The target is a DUF4258 domain-containing protein from Thermococcus. The site considered here spans a helix, neighbouring strands and the loops around them, and the binder is a nanobody.

Target sequence: MDFTKFVAMLRSKSISDVTVTPHCGYRLQVRGIPKGLVKELLYNPQGLRGVIQQAPEGRFKLYYAYTEDKDLIIIVDARHVKSKLKLTVVTVFPQPSKRRTKVKEYGGEE

Starting nanobody: QVQLVESGGGMVQPGGSLRLSCAASGFTFSNYFMAWVRRAPGKGPEWVSTIGPRGYVTYYADSVKGRFTISRDNAKNTLYLQMNSLKPEDTALYYCARTNRRNPYPGLGGLDYWGQGTQVTVSS

Folding the sequences together gives this model.
């Protein structure tokens, strides 16, 4: 999947579906991170801080604002279906914001 | 130009109920996490509840969990707090607040705009 097309579709909120894998769902529960928060962030990318493409077939690492000093990392498999994105969430974890490197920054409303 | 205007406060007996409303204007309401915060007499602010932009996630302080319900109507740009089983300890000035988009977690951090508050008094 093309990186520029993915970012454009994410920014335009062209997402038809978000699915969380069973393994990821279990780890979210253990970490006390609500699935609803993951969906909120993906459907409303104003808190998006960065995007890295991890695989050409459509794996993306997404960086979202989470706490004062941490990002929430959401790794998705993306598929383009009927001009919309279908996202499968495969990994979610917090990471110190200072570890963010080589990513395109996205700002919210000022 | 951002405005948050609370209403629905009043005096109620212990065990009673109230529904607070917050009318939002001057920003795209459906893009923001929204919160309720209260300030009891002589005390600092206490976070009460937070709701995500689409209502997919809600958070509550332990002191109100099971008694209060946060909700929103994005078509009406309105935030709500349904308060049931009210106790004297719930007496406070209740504020509607907007979270900035860079801090979506619950709590007092990242609240950039506040309303004037609506008074809730729970007494016999």
């Amino acid at each position: 999947m093309d990186f520029t097309k993915f970012v454009a579709m994410l920014r335009s909120k062209s997402i038809s579906d978000v699915t969380v894998t069973p393994h990821c769902g279990y780890r979210l529960q253990v970490r006390g991170i609500p699935k609803g928060l993951v969906k909120e962030l993906l459907y409303n990318p104003q808190g998006l801080r960065g995007v890295i493409q991890q695989a050409p077939e459509g794996r993306f690492k997404l960086y979202y604002a989470y706490t004062e000093d941490k990002d929430l990392i959401i790794i998705v498999d993306a598929r383009h279906v009927k001009s919309k994105l279908k996202l499968t969430v495969v990994t979610v974890f917090p990471q110190p914001s200072k570890r963010r490197t080589k990513v395109k920054e996205y700002g919210g409303e000022e | 130009q951002v405005q948050l205007v609370e209403s629905g406060g009043g005096m109620v007996q212990p065990g009673g109920s109230l529904r607070l409303s917050c009318a939002a204007s001057g920003f795209t309401f459906s893009n923001y996490f929204m919160a309720w915060v209260r300030r009891a007499p002589g005390k600092g602010p206490e976070w009460v509840s937070t709701i995500g932009p689409r209502g997919y996630v809600t958070y509550y302080a332990d002191s109100v969990k099971g008694r209060f319900t946060i909700s929103r109507d994005n078509a009406k740009n309105t935030l709500y707090l349904q308060m049931n089983s009210l106790k004297p300890e719930d007496t406070a000035l209740y504020y509607c607040a907007r979270t900035n988009r860079r801090n979506p977690y619950p709590g007092l951090g990242g609240l950039d705009y506040w309303g004037q508050g609506t008074q809730v008094t729970v007494s016999s």

Residues are numbered sequentially along each chain, not by an antibody scheme. At the start, the nanobody's CDR2 loop lies against the target helix around Glu40, CDR1 touches target Lys13 and Leu37, and CDR3 reaches the strands at target Arg49 and Tyr66. All structures and binding effects here are computed, not measured. Each design is made from, and compared with, the best so far, called the working design.

## Design 1: positions 52 and 59

What happens when the nanobody takes two replacements, glycine 52 to histidine and tyrosine 59 to aspartate?

Result: The design underperforms heavily in silico, and no reliable complex is predicted. Originally, Gly52 grazes target Glu40 and Tyr59 rests on target Pro34. Crowding at 52 or loss of the ring at 59 could be responsible.

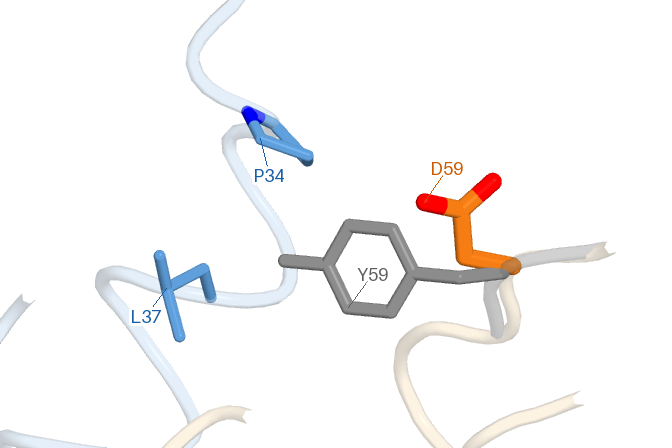
Tyrosine 59 to aspartate, overlaid on the earlier pose, with the old side chain gray, the new one orange, and target Pro34 and Leu37 blue. In every panel, a dashed line is a polar contact in that particular model; the text counts only contacts that most of the models share.

## Design 2: position 33

How does phenylalanine 33 to lysine fare in CDR1?

Result: Binding is predicted to weaken sharply. Phe33 lies against target Leu37, whereas the lysine variant cannot be placed with confidence. A charged amine is probably a poor partner for that hydrophobic side chain.

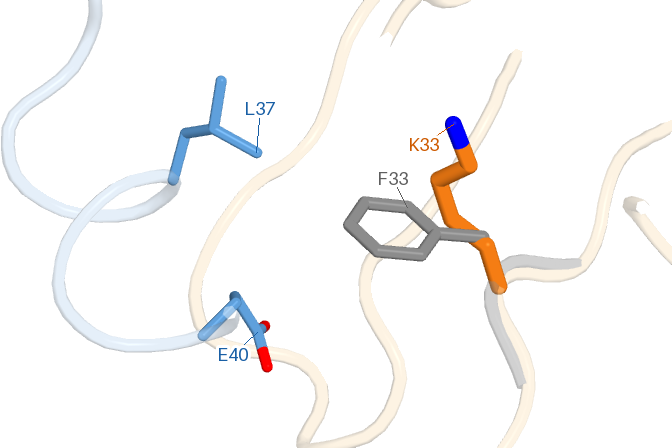
Phenylalanine 33 to lysine, overlaid on the earlier pose by target Leu37 and Glu40.

## Design 3: position 52

What does glycine 52 to aspartate do on its own?

Result: It underperforms by a wide margin in silico, leaving the pose uncertain. Gly52 sits at the edge of target Glu40, so aspartate probably brings both unwanted bulk and a repelling negative charge.

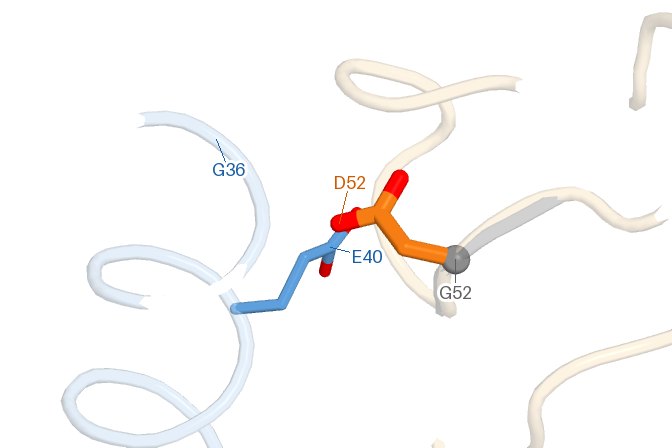
Glycine 52 to aspartate, superimposed on the earlier pose near target Gly36 and Glu40.

## Design 4: position 56

What follows from changing tyrosine 56 to valine in CDR2?

Result: The replacement is predicted to weaken binding greatly. Tyr56 covers Gly36, Lys39, Glu40 and Tyr43 on the target helix, and its backbone hydrogen-bonds to Glu40. The variant has no dependable pose; short, branched valine may be unable to span this surface.

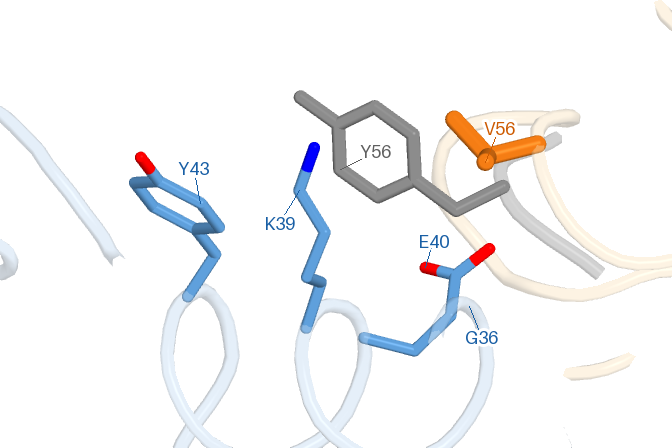
Tyrosine 56 to valine, overlaid on the earlier pose against target Gly36, Lys39, Glu40 and Tyr43.

## Design 5: positions 32 and 53

How do tyrosine 32 to arginine and proline 53 to glutamate perform together?

Result: The pair underperforms severely in silico, with no trustworthy pose. Tyr32 has no steady target contact, while Pro53 leans on target Glu40. Glutamate there might repel Glu40 and loosen CDR2, although the CDR1 replacement could also contribute.

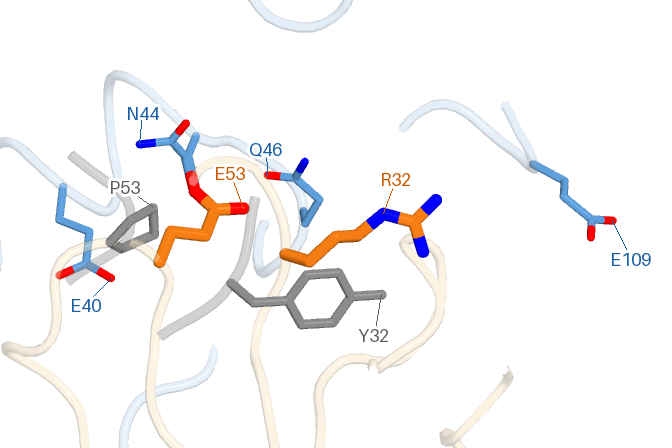
Proline 53 to glutamate and tyrosine 32 to arginine, with target Glu40, Asn44, Gln46 and Glu109.

## Design 6: positions 52 and 54

What is the effect of glycine 52 to lysine with arginine 54 to lysine?

Result: Predicted binding is far weaker, and the modelled placement is unreliable. In the working design, Arg54 lies on target Tyr43 and hydrogen-bonds through its backbone to target Glu40. Lysine at 52 could complement that acid but may not fit; neither replacement is tested alone.

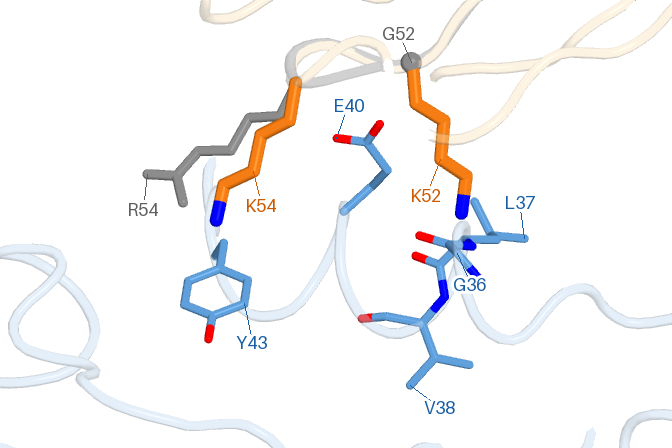
Glycine 52 and arginine 54 to lysine, overlaid on the earlier pose near target Glu40 and Tyr43.

## Design 7: position 54

How does the interface respond to arginine 54 to tryptophan?

Result: This design underperforms in silico. Trp54 keeps the backbone bond to target Glu40 and touches target Lys39, Glu40 and Tyr43, but the nanobody shifts. Although some contacts appear elsewhere, Phe33 leaves target Leu37, and Tyr56 leaves target Lys39 and Tyr43. The large ring seems to gain its place at its neighbours' expense.

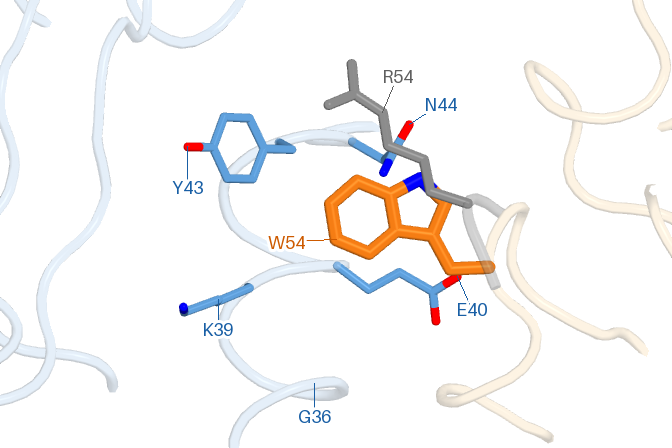
Arginine 54 to tryptophan, beside target Lys39, Glu40 and Tyr43.

## Design 8: position 55

What comes of changing glycine 55 to serine in CDR2?

Result: The replacement is predicted to strengthen binding, and Ser55 joins the working design. Serine makes the same backbone hydrogen bond to target Glu40 as glycine, so the contacts do not explain the gain. It may steady the loop by restricting backbone motion.

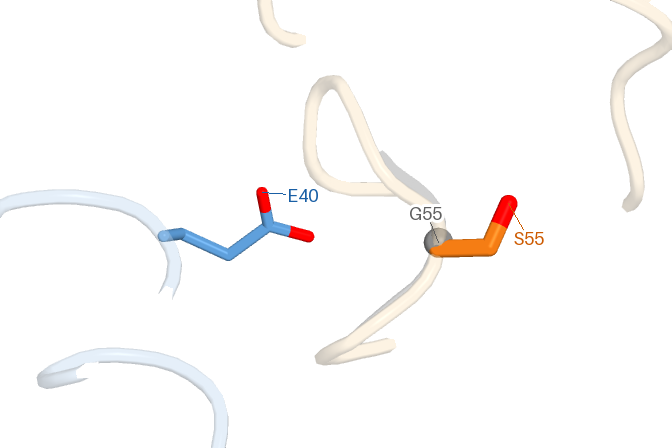
Glycine 55 to serine, next to target Glu40.

## Design 9: positions 31 and 57

How does asparagine 31 to glutamine fare alongside valine 57 to asparagine?

Result: The combination greatly underperforms in silico and yields no convincing pose. Beforehand, Asn31 hydrogen-bonds to target Lys13 and Asn44, and Val57 nestles among target Pro34, Gly36, Leu37 and Glu40. A polar amide may suit that largely nonpolar patch poorly, or lengthening residue 31 may disturb its bonds.

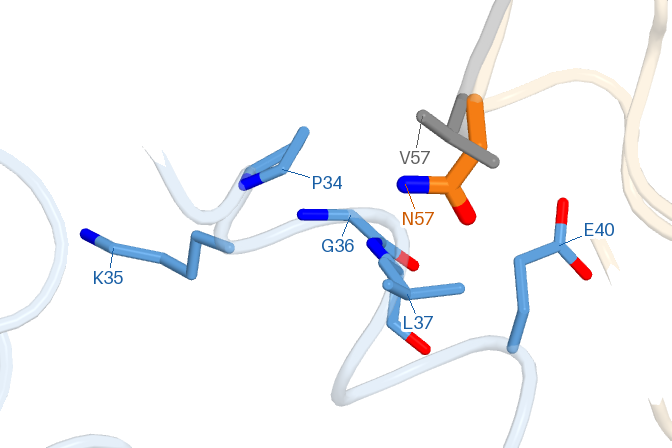
Valine 57 to asparagine, overlaid on the earlier pose among target Pro34, Gly36, Leu37 and Glu40.

## Design 10: position 56

What does tyrosine 56 to asparagine do?

Result: Binding is predicted to become much weaker, and the variant's position is uncertain. A small polar side chain probably cannot replace the ring's broad contact with the target helix from Gly36 to Tyr43. As with valine, insufficient reach is a plausible cause.

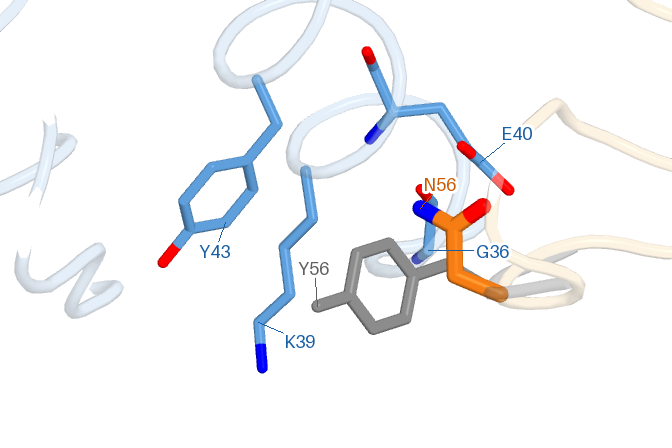
Tyrosine 56 to asparagine, superimposed on the earlier pose by target Gly36, Lys39, Glu40 and Tyr43.

## Design 11: position 54

How does arginine 54 to tyrosine compare?

Result: It underperforms the working design in silico. Tyr54 retains the contacts with target Glu40 and Tyr43, adds one with target Asn44, and hydrogen-bonds to target Lys13. These contacts leave the loss unexplained: touching more of the target need not improve a design.

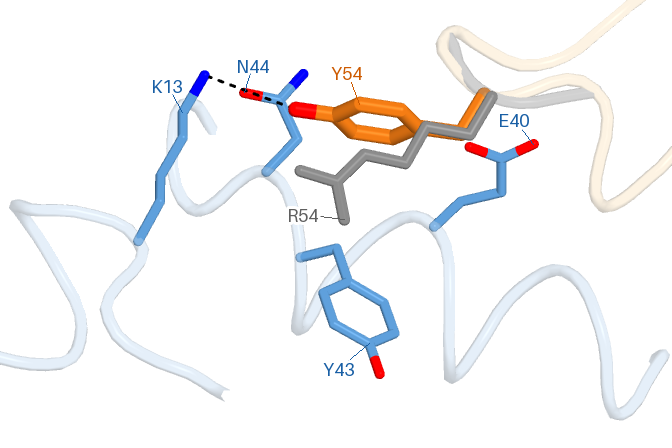
Arginine 54 to tyrosine, with target Lys13, Glu40, Tyr43 and Asn44.

## Design 12: position 54

What is the effect of arginine 54 to valine?

Result: This replacement is predicted to weaken binding. The backbone bond to target Glu40 survives and the nanobody's Arg102 gains contact with target Arg49, but Val54 does not reach target Tyr43. Since both aromatic replacements also fall short, arginine's flexible length or positive charge may matter.

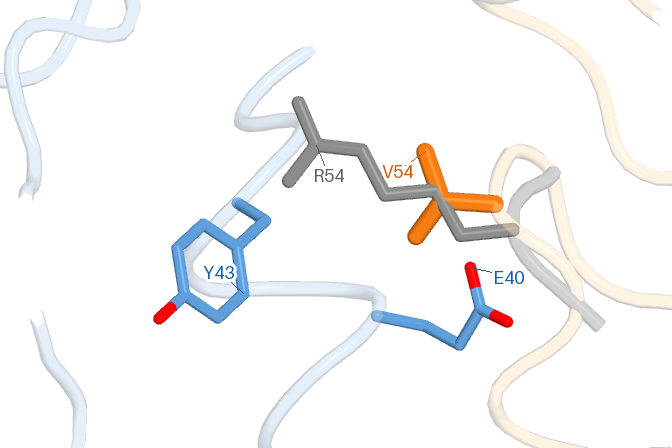
Arginine 54 to valine, near target Glu40 and Tyr43.

## Design 13: positions 31 and 52

What happens with asparagine 31 to isoleucine plus glycine 52 to threonine?

Result: In silico, the pair underperforms by a large margin. Ile31 touches target Gln46 but gives up the hydrogen bond to target Lys13. Thr52 gains a hydrogen bond to target Glu40, while Phe33 and Pro53 lose their packing against that residue and Val57 loses its backbone bond to it. A side chain at 52 may disrupt the fit around Glu40, though the two effects are not separated.

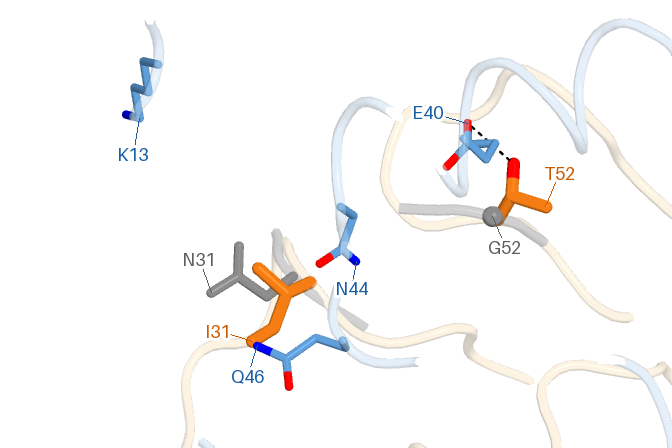
Asparagine 31 to isoleucine and glycine 52 to threonine, with target Lys13, Glu40, Asn44 and Gln46.

## Design 14: position 59

How does tyrosine 59 to phenylalanine fare?

Result: Predicted binding is essentially unchanged, and Tyr59 stays. Either ring rests on target Pro34, suggesting that the hydroxyl is dispensable. Elsewhere, Asn103 gains a hydrogen bond to target Glu68 and Pro104 loses its packing against target Ala65.

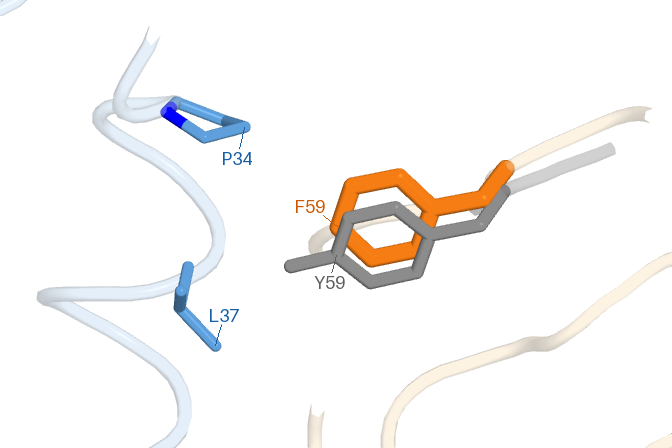
Tyrosine 59 to phenylalanine, beside target Pro34 and Leu37.

## Design 15: positions 57 and 104

What follows from valine 57 to glutamine with proline 104 to leucine?

Result: Together they are predicted to weaken binding severely, and no reliable pose emerges. Val57 fits against the target around Pro34 and Leu37, whereas Pro104 in CDR3 meets target Leu41, Ala65 and Tyr66. A polar residue at 57 is again a suspect, but it is not tested alone.

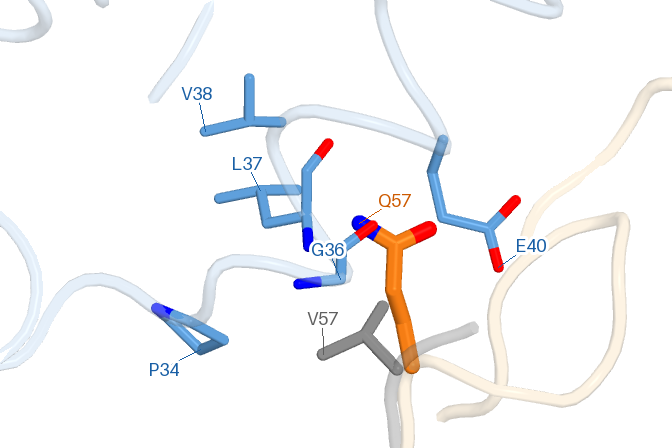
Valine 57 to glutamine, overlaid on the earlier pose near target Pro34, Gly36, Leu37 and Glu40.

## Design 16: positions 56 and 101

How do tyrosine 56 to leucine and arginine 101 to isoleucine perform together?

Result: The pair outperforms the working design in silico, and both are carried forward. Leu56 keeps tyrosine's contacts with target Gly36, Lys39 and Glu40, though not Tyr43. Ile101 still lies against target Gln46, without arginine's hydrogen bond, and Val57 loses its backbone bond to target Glu40. Leucine may offer nonpolar reach that valine and asparagine lack, but the contacts do not explain the gain, and neither replacement can be credited alone.

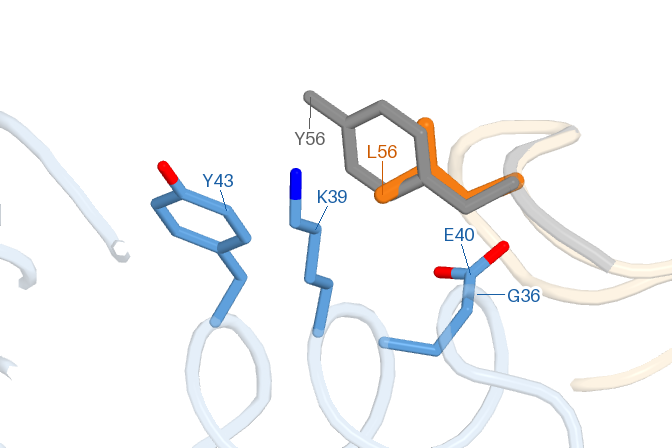
Tyrosine 56 to leucine, with target Gly36, Lys39, Glu40 and Tyr43.

## Design 17: position 104

What does proline 104 to isoleucine do in CDR3?

Result: Binding is predicted to strengthen, so Ile104 enters the working design. Pro104 by now only brushes target Leu41 and Ala65. Ile104 lies against target Tyr66, both it and Tyr105 form backbone-to-backbone hydrogen bonds with that residue, and Asn103 meets target Thr67. Proline lacks an amide hydrogen and constrains the chain, so replacing it probably lets CDR3 pair with the target strand.

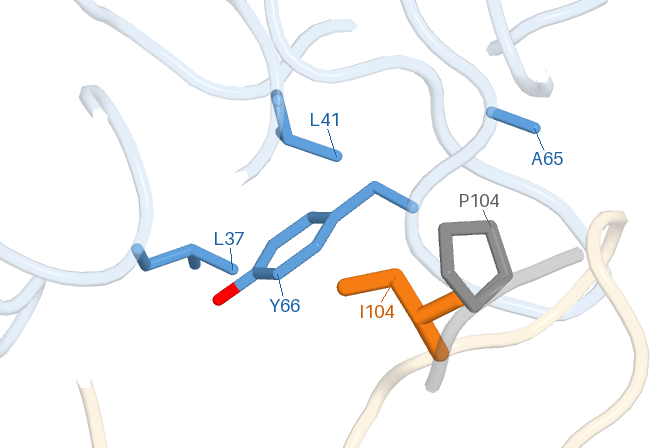
Proline 104 to isoleucine, near target Leu41, Ala65 and Tyr66.

## Design 18: positions 102 and 103

What comes of arginine 102 to leucine with asparagine 103 to glycine?

Result: The design underperforms heavily in silico. Leu102 removes a positive charge close to target Arg49 but only skims the surface, and Gly103 loses asparagine's contacts with target Thr67 and Glu68. Despite some new contacts elsewhere, Ile104 loses its backbone bond to target Tyr66. Glycine's flexibility may loosen the strand pairing, although leucine could share responsibility.

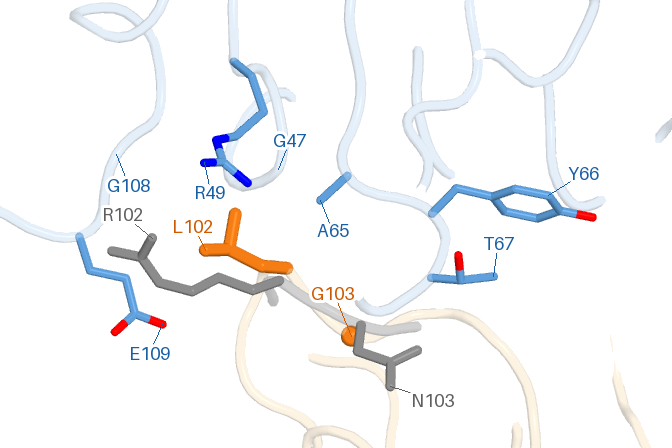
Arginine 102 to leucine and asparagine 103 to glycine, with target Arg49, Ala65, Tyr66 and Thr67.

## Design 19: positions 101 and 102

How does isoleucine 101 to tyrosine fare with arginine 102 to tyrosine?

Result: The design performs about equally in silico, and neither replacement is kept. Tyr101 retains contact with target Gln46 but not Glu109. Tyr102 lies against target Arg49 without the like-charge pairing. The effects may offset each other, or both may be small.

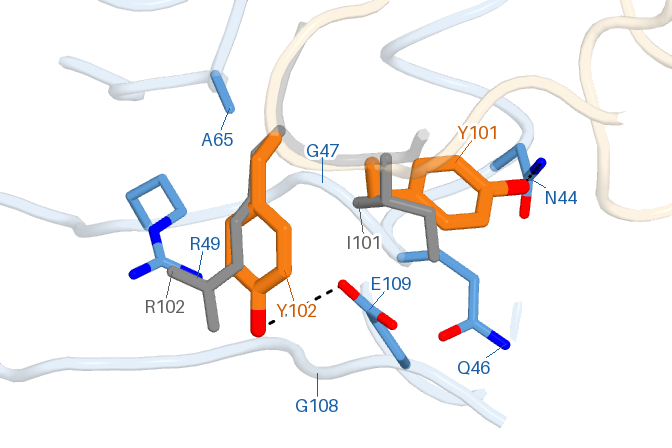
Isoleucine 101 and arginine 102 to tyrosine, near target Gln46, Arg49 and Glu109.

## The overall best

Design 17 is the best of the series and far outperforms the start in silico. It carries glycine 55 to serine, tyrosine 56 to leucine, arginine 101 to isoleucine and proline 104 to isoleucine.

Final nanobody: QVQLVESGGGMVQPGGSLRLSCAASGFTFSNYFMAWVRRAPGKGPEWVSTIGPRSLVTYYADSVKGRFTISRDNAKNTLYLQMNSLKPEDTALYYCARTNIRNIYPGLGGLDYWGQGTQVTVSS

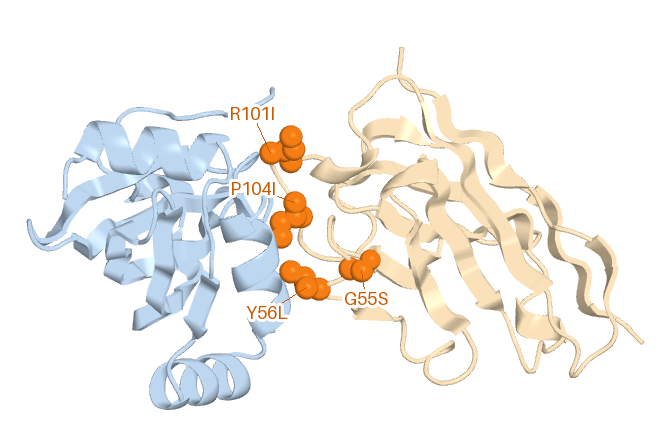
The final complex, with the target pale blue, the nanobody pale orange, and side chains that differ from the start as orange spheres.

## What this target wants

At the target helix, the predictions favor a CDR2 loop that holds target Glu40 through backbone hydrogen bonds from Arg54, Ser55 and Leu56, with glycine kept at 52. Nonpolar side chains surround these bonds: Phe33 and Val57 on target Leu37, an aromatic ring at 59 on target Pro34, and a residue with at least leucine's reach at 56.

At the target strand, they favor isoleucine over proline at 104, with the backbones of Ile104 and Tyr105 paired to target Tyr66 and Asn103 alongside. Nanobody positions 101 and 102 appear more tolerant.

The predictions disfavor aspartate, and probably any side chain, at 52; lysine at 33; valine or asparagine at 56; and aromatic residues or valine at 54. Acids at 53 or 59, polar amides at 57, replacements of Asn31 and glycine at 103 also warrant caution, though that evidence comes only from paired replacements.